# Side-chain swaps in a minibinder against a Rhodospirillales ribosomal subunit interface protein

Target, the ribosomal subunit interface protein (possibly one domain of it): MQIPLQITFHGIDHSDAVETRIREKITKLQVICDRITSCRVVIEVHHRNTSNLHRKGEPFHIRVSLAVPGADLVVKRDPKDVHENEDIFVALREAFDSIERQLKDYAARQRGDVKTRANSGAAAEV

Starting 64-residue minibinder: SEEEKEFLKKMERILERMIKALDKTSDAEKLEDLYRDYLYMFMDEYSKYIKKILKKYEEKEENN

The site comprised a basic patch (target Arg21, Lys25, Lys28 and Arg93), a nonpolar patch (Ala17, Val18, Ile88 and Phe89) and a polar edge (His14, Ser15 and Asp16). The binder faced it mainly with its second helix. All structures and binding changes were computed, and none was measured in the lab.

## Trial 1: D37W, Y40Q, M41H

The D37W, Y40Q, M41H variant was predicted to be strongly affinity-reducing. Binder Asp37 had formed salt bridges with target Arg21, Lys25 and Arg93, while binder Tyr40 and Met41 lay against target Phe89. The variant could not be placed reliably, perhaps because it gave up both charge pairing and packing.

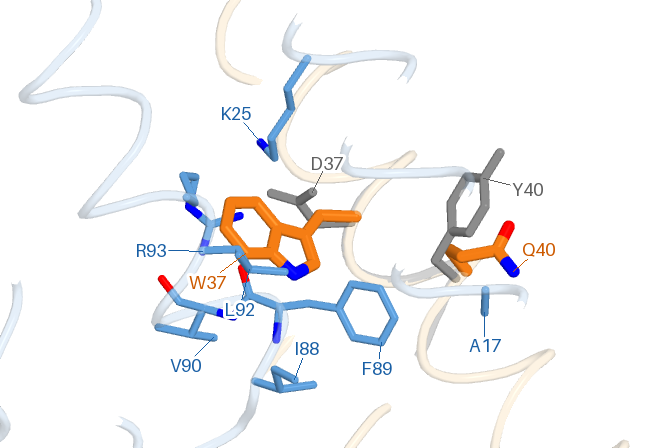
D37W and Y40Q overlaid on the parent pose, with old side chains gray, new ones orange and target residues, including Lys25, Phe89 and Arg93, blue. In every panel, a dashed line is a polar contact in that particular model; the text counts only contacts that most of the models share.

## Trial 2: S47E

S47E was evaluated for its effect on binding, and the prediction was favorable. Binder Ser47 had made no consistent contact. Glu47 sat near the like-charged target Asp16, which does not explain the gain, although binder Asp33 acquired a salt bridge to target Arg93. The swap entered the parent sequence, the best design so far.

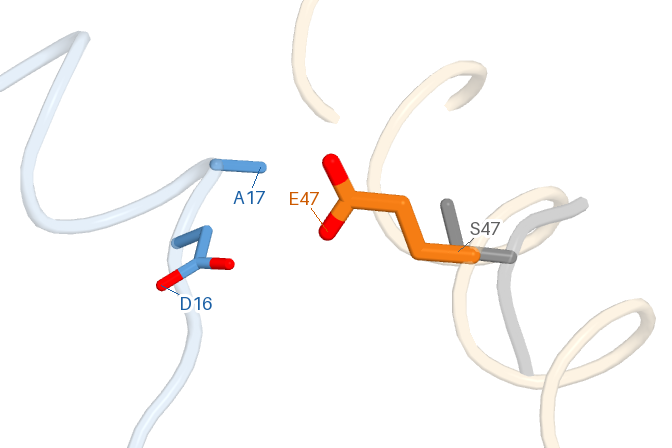
S47E beside target Asp16 and Ala17.

## Trial 3: R17V, R36L, D37L

Carrying R17V, R36L and D37L, the binder was expected to attach far less firmly. Binder Arg17, in the first helix, had only grazed the target, but Arg36 had paired with target Glu24 and Asp37 with the basic patch. Leucine can form no salt bridge, and no dependable complex emerged.

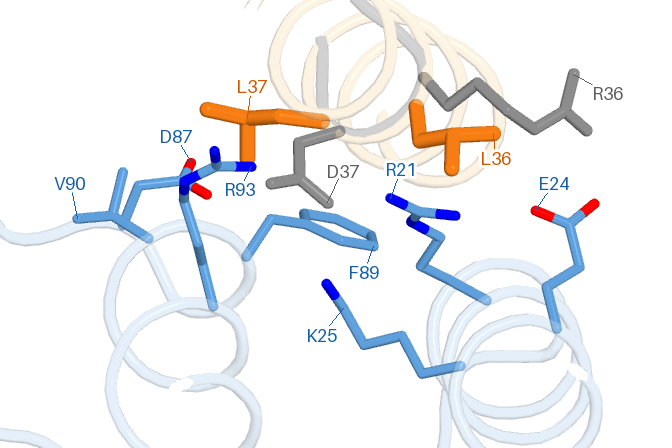
D37L and R36L overlaid on the parent pose, near target Arg21, Glu24 and Arg93.

## Trial 4: D37Y, Y40W, E47H

Applied to the parent sequence, D37Y, Y40W and E47H strongly disfavored modelled binding. The binder lost the acids facing the basic patch and target Asp16, and took on a larger ring beside target Phe89. Its placement was uncertain, so lost charge and crowding remained only possible causes.

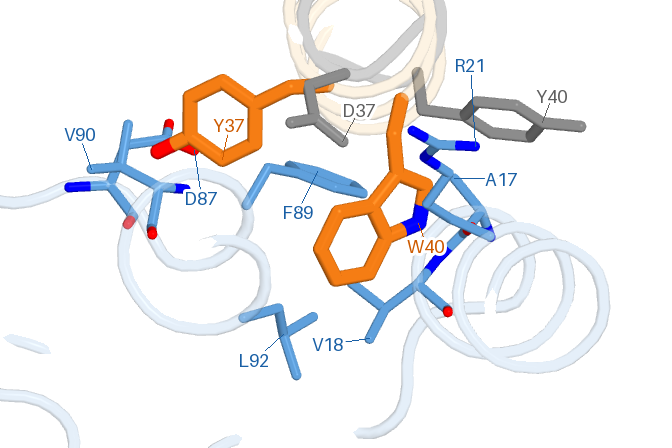
Y40W and D37Y overlaid on the parent pose, near target Ala17, Arg21 and Phe89.

## Trial 5: D37K, Y40F, E47V

The combination of D37K, Y40F and E47V sharply reduced predicted affinity. Binder Phe40 kept an aromatic ring and Val47 removed an acid, while Lys37 put a positive charge where aspartate had met the basic patch. Repulsion was plausible, though no reliable structure was available to show it.

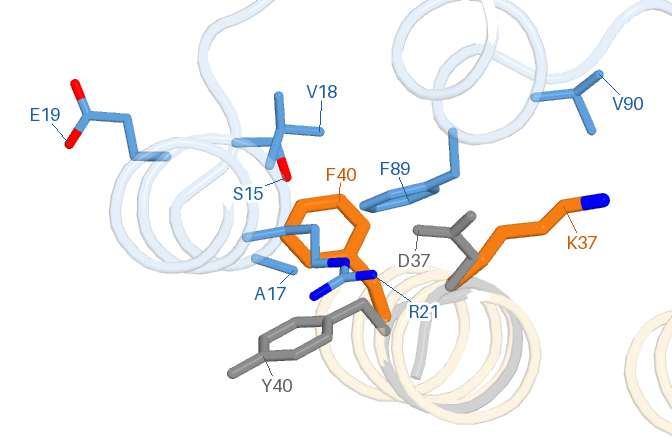
Y40F and D37K overlaid on the parent pose, near target Ala17, Arg21 and Phe89.

## Trial 6: D33E

For D33E, the computed call was strongly unfavorable. Binder Asp33 had bridged target Arg21, Lys28 and Arg93, with a backbone hydrogen bond to Arg21. Glutamate kept the charge, yet the binder found no settled position, suggesting that the extra methylene fitted poorly in this parent sequence.

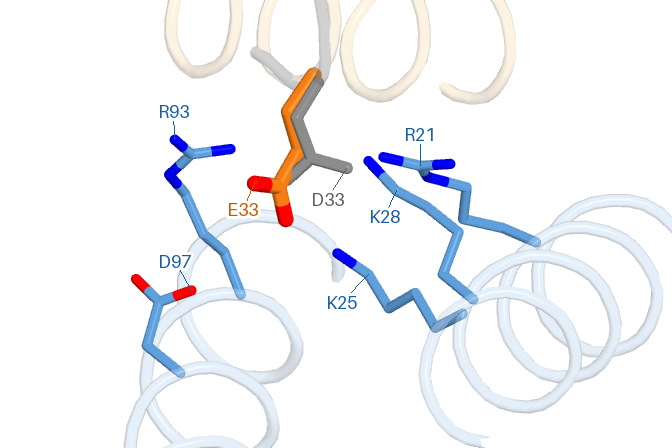
D33E overlaid on the parent pose, near target Arg21, Lys28 and Arg93.

## Trial 7: R17V, D37N, E47R

With R17V, D37N and E47R, the binder was predicted to hold the target much less firmly. Its new contacts could not be assigned. Asparagine resembles binder Asp37 in size but cannot replace its salt bridges, hinting that charge mattered, although the other swaps may have contributed.

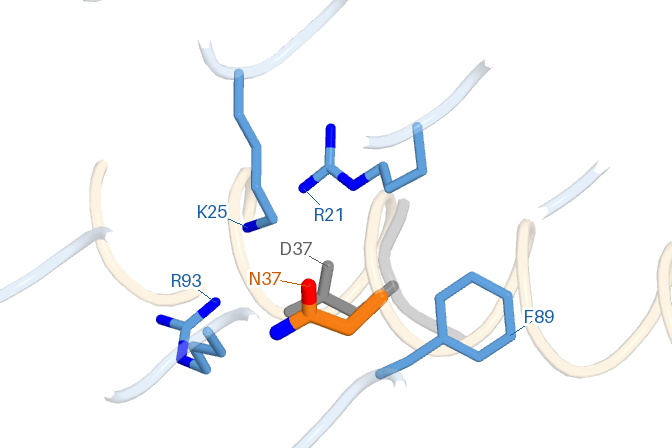
D37N overlaid on the parent pose, near target Arg21, Lys25 and Arg93.

## Trial 8: R36D, D44K, E47D

Applied together, R36D, D44K and E47D were roughly binding-neutral in the prediction. Binder position 36 lost its salt bridge to target Glu24, and Asp47 had no lasting contact. Binder Lys44 traded a hydrogen bond to target Ser15 for a salt bridge to Asp87 and rested against Ile88 and Phe89, while binder Lys30 paired with target Asp97 and Glu100. Gains and losses may have cancelled, and the swaps were not kept.

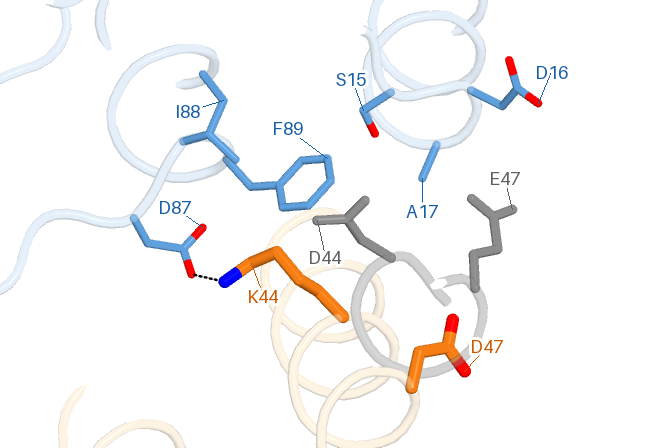
D44K and E47D with target Ser15, Asp16, Asp87 and Phe89.

## Trial 9: D33Y, R36H, D37P

The D33Y, R36H, D37P variant was computed to be strongly affinity-reducing. Both binder aspartates facing the basic patch were removed, as was the arginine paired with target Glu24. Proline may also have distorted the helix, but no trustworthy pose was obtained.

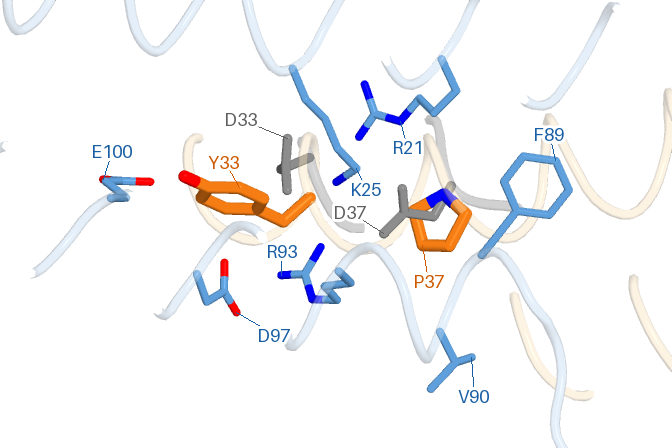
D33Y and D37P overlaid on the parent pose, near target Arg21, Lys25 and Arg93.

## Trial 10: L31K, Y40A, D44F

L31K, Y40A and D44F were evaluated together, and the predicted effect was favorable. Binder position 31 stayed off the interface. Binder Ala40 still met target Arg21 and Phe89 but gave up tyrosine's contacts with Ala17, Thr20 and Glu24. Binder Phe44 lost aspartate's hydrogen bond to target Ser15 and nestled against Ser15, Val18, Ile88 and Phe89. Binder Glu47 now hydrogen-bonded to target Ser15 and the Asp16 backbone.

A ring probably suited the nonpolar patch better than an acid, and alanine may have made room, although neither swap was tested alone. All three were carried forward.

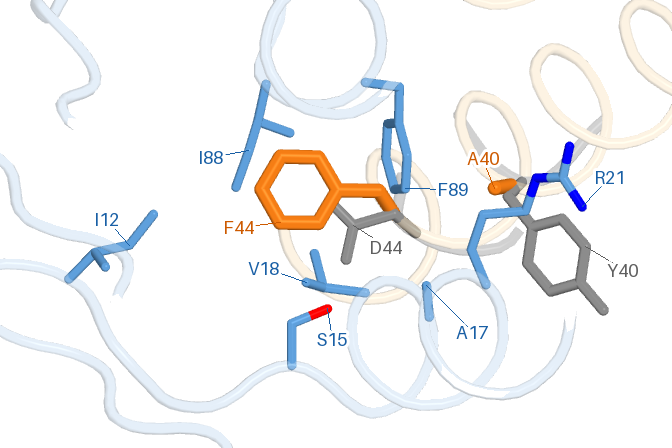
Y40A and D44F with target Val18, Arg21, Ile88 and Phe89.

## Trial 11: T25V, M43A, Y57R

Carrying T25V, M43A and Y57R, the binder was expected to attach more firmly. Before and after, binder positions 25 (in a loop) and 57 (in the second helix) had no persistent target contact, and position 43 only brushed target Ala17. The contacts did not explain the gain. All three swaps joined the parent sequence.

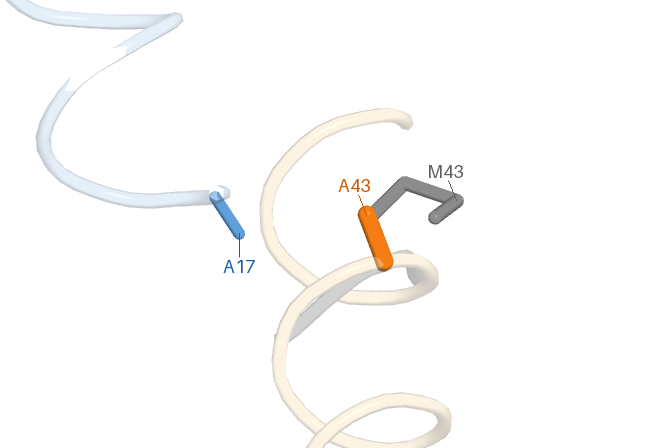
M43A beside target Ala17.

## Trial 12: D37A, A43Q, F44R

Introduced into the parent sequence, D37A, A43Q and F44R strongly disfavored predicted binding. Binder position 43 had been peripheral, but Ala37 removed the partner of the basic patch and Arg44 replaced the ring on the nonpolar patch with a charged group. Either could explain why no credible complex formed.

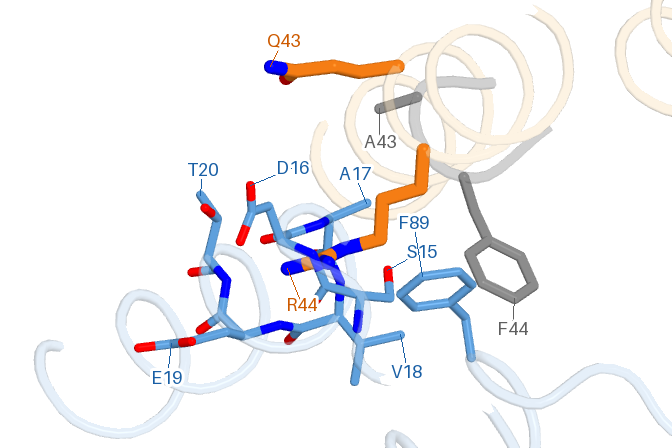
F44R and A43Q overlaid on the parent pose, near target Ala17, Val18 and Phe89.

## Trial 13: D33T, D37E, F44L

The D33T, D37E, F44L variant was modelled as affinity-reducing. Binder Thr33 kept only the backbone hydrogen bond to target Arg21, and binder Glu37 bridged target Arg93 but no longer Arg21 or Lys25. Binder Leu44 touched target Ala17 and Phe89 without reaching Val18 or Ile88, and binder Leu34 lost its packing against target Arg93. Both patches thus appeared less fully engaged.

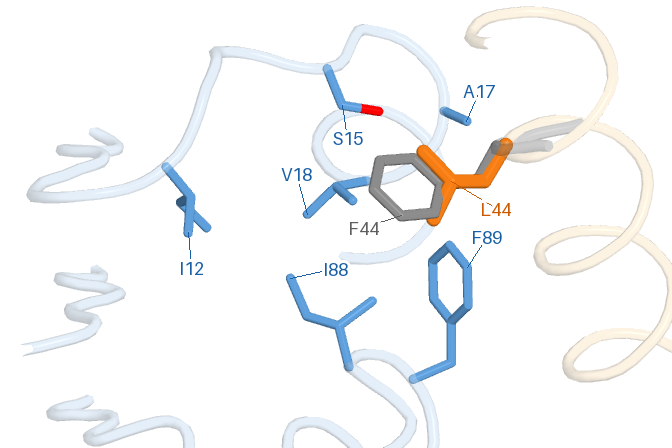
F44L with target Ala17, Val18, Ile88 and Phe89.

## Trial 14: R36I

R36I was assessed alone, and the computed call was unfavorable. Binder Arg36 had by now only skimmed target Arg21 and Glu24, whereas Ile36 packed against Arg21. These contacts did not account for the loss; weaker attraction to target Glu24 or isoleucine's lower helix propensity might.

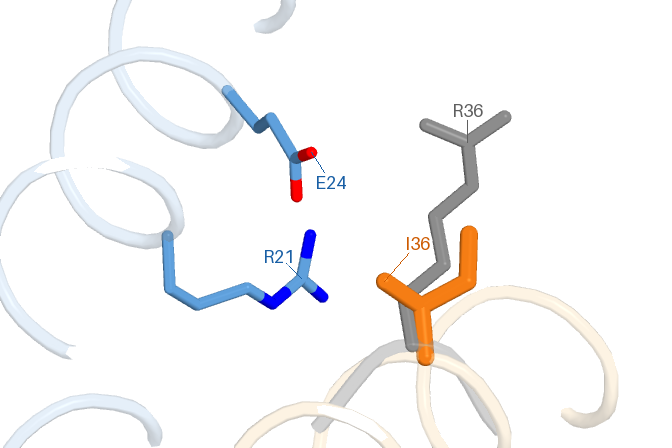
R36I beside target Arg21 and Glu24.

## Trial 15: D33E, A40G, F44V

With D33E, A40G and F44V, the binder was predicted to attach less firmly. Binder Glu33 bridged target Arg21 and Lys28 but not Arg93, so glutamate could be accommodated here, unlike in trial 6. Binder Gly40 made only glancing contact, and Val44 reached only target Phe89. New salt bridges from binder Glu29 and Arg36 to target Lys28 and Glu24, respectively, apparently did not compensate.

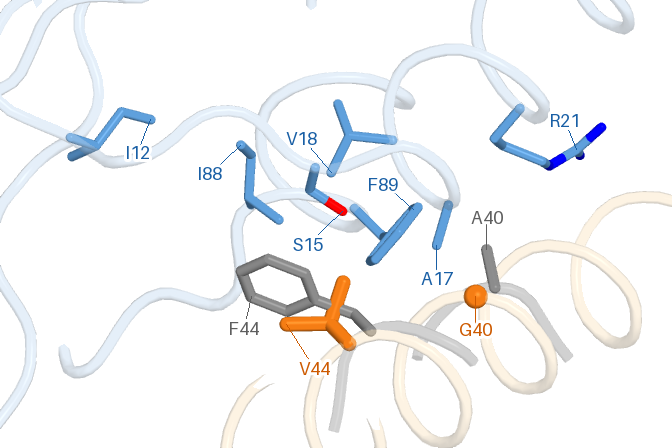
F44V and A40G with target Val18, Arg21, Ile88 and Phe89.

## Trial 16: E47K

Applied to the parent sequence, E47K strongly disfavored computed binding. Binder Glu47 had hydrogen-bonded to target Ser15 and the backbone of Asp16 and Ala17. Lys47 scarcely reached target Asp16, and binder Lys51 lost its hydrogen bond to the target His14 backbone. The carboxylate probably capped the start of the target helix, a role lysine cannot fill despite its attraction to Asp16.

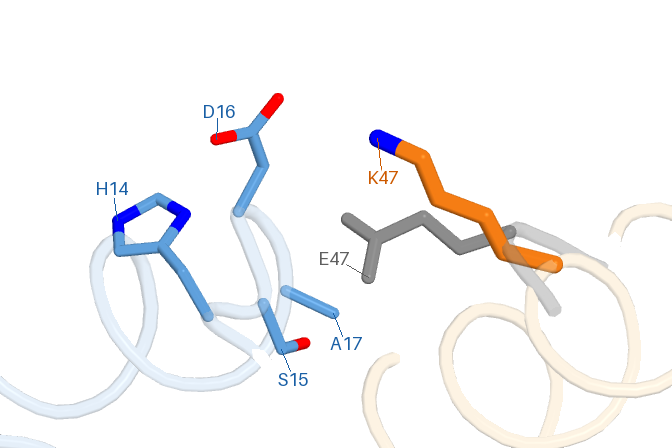
E47K with target His14, Ser15, Asp16 and Ala17.

## Final design: T25V, L31K, Y40A, M43A, D44F, S47E, Y57R

The best design arose in trial 11 and included the swaps from trials 2 and 10. It was predicted to bind far better than the start, with a confidently modelled interface.

Final sequence: SEEEKEFLKKMERILERMIKALDKVSDAEKKEDLYRDYLAMFAFEYEKYIKKILKKREEKEENN

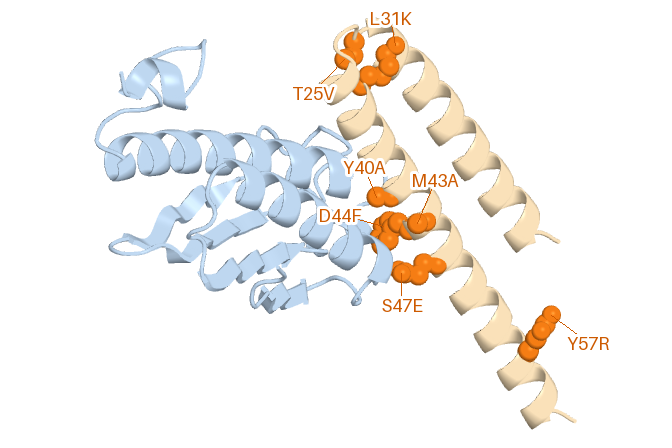
The final complex, with the target pale blue, the binder pale orange and side chains that differ from the start as orange spheres.

The predictions favored a helix presenting aspartates at binder positions 33 and 37 to the basic patch, phenylalanine at 44 to the nonpolar patch with alanine nearby at 40, and glutamate at 47 to the polar edge. Binder Arg17, Leu34, Met41 and Lys51 supplied supporting contacts.

They disfavored lysine at 47, isoleucine at 36 and glutamate at 33, each tested alone. Every variant that replaced Asp37 or Phe44 also fared worse, even with a similar side chain, although those swaps always came with others.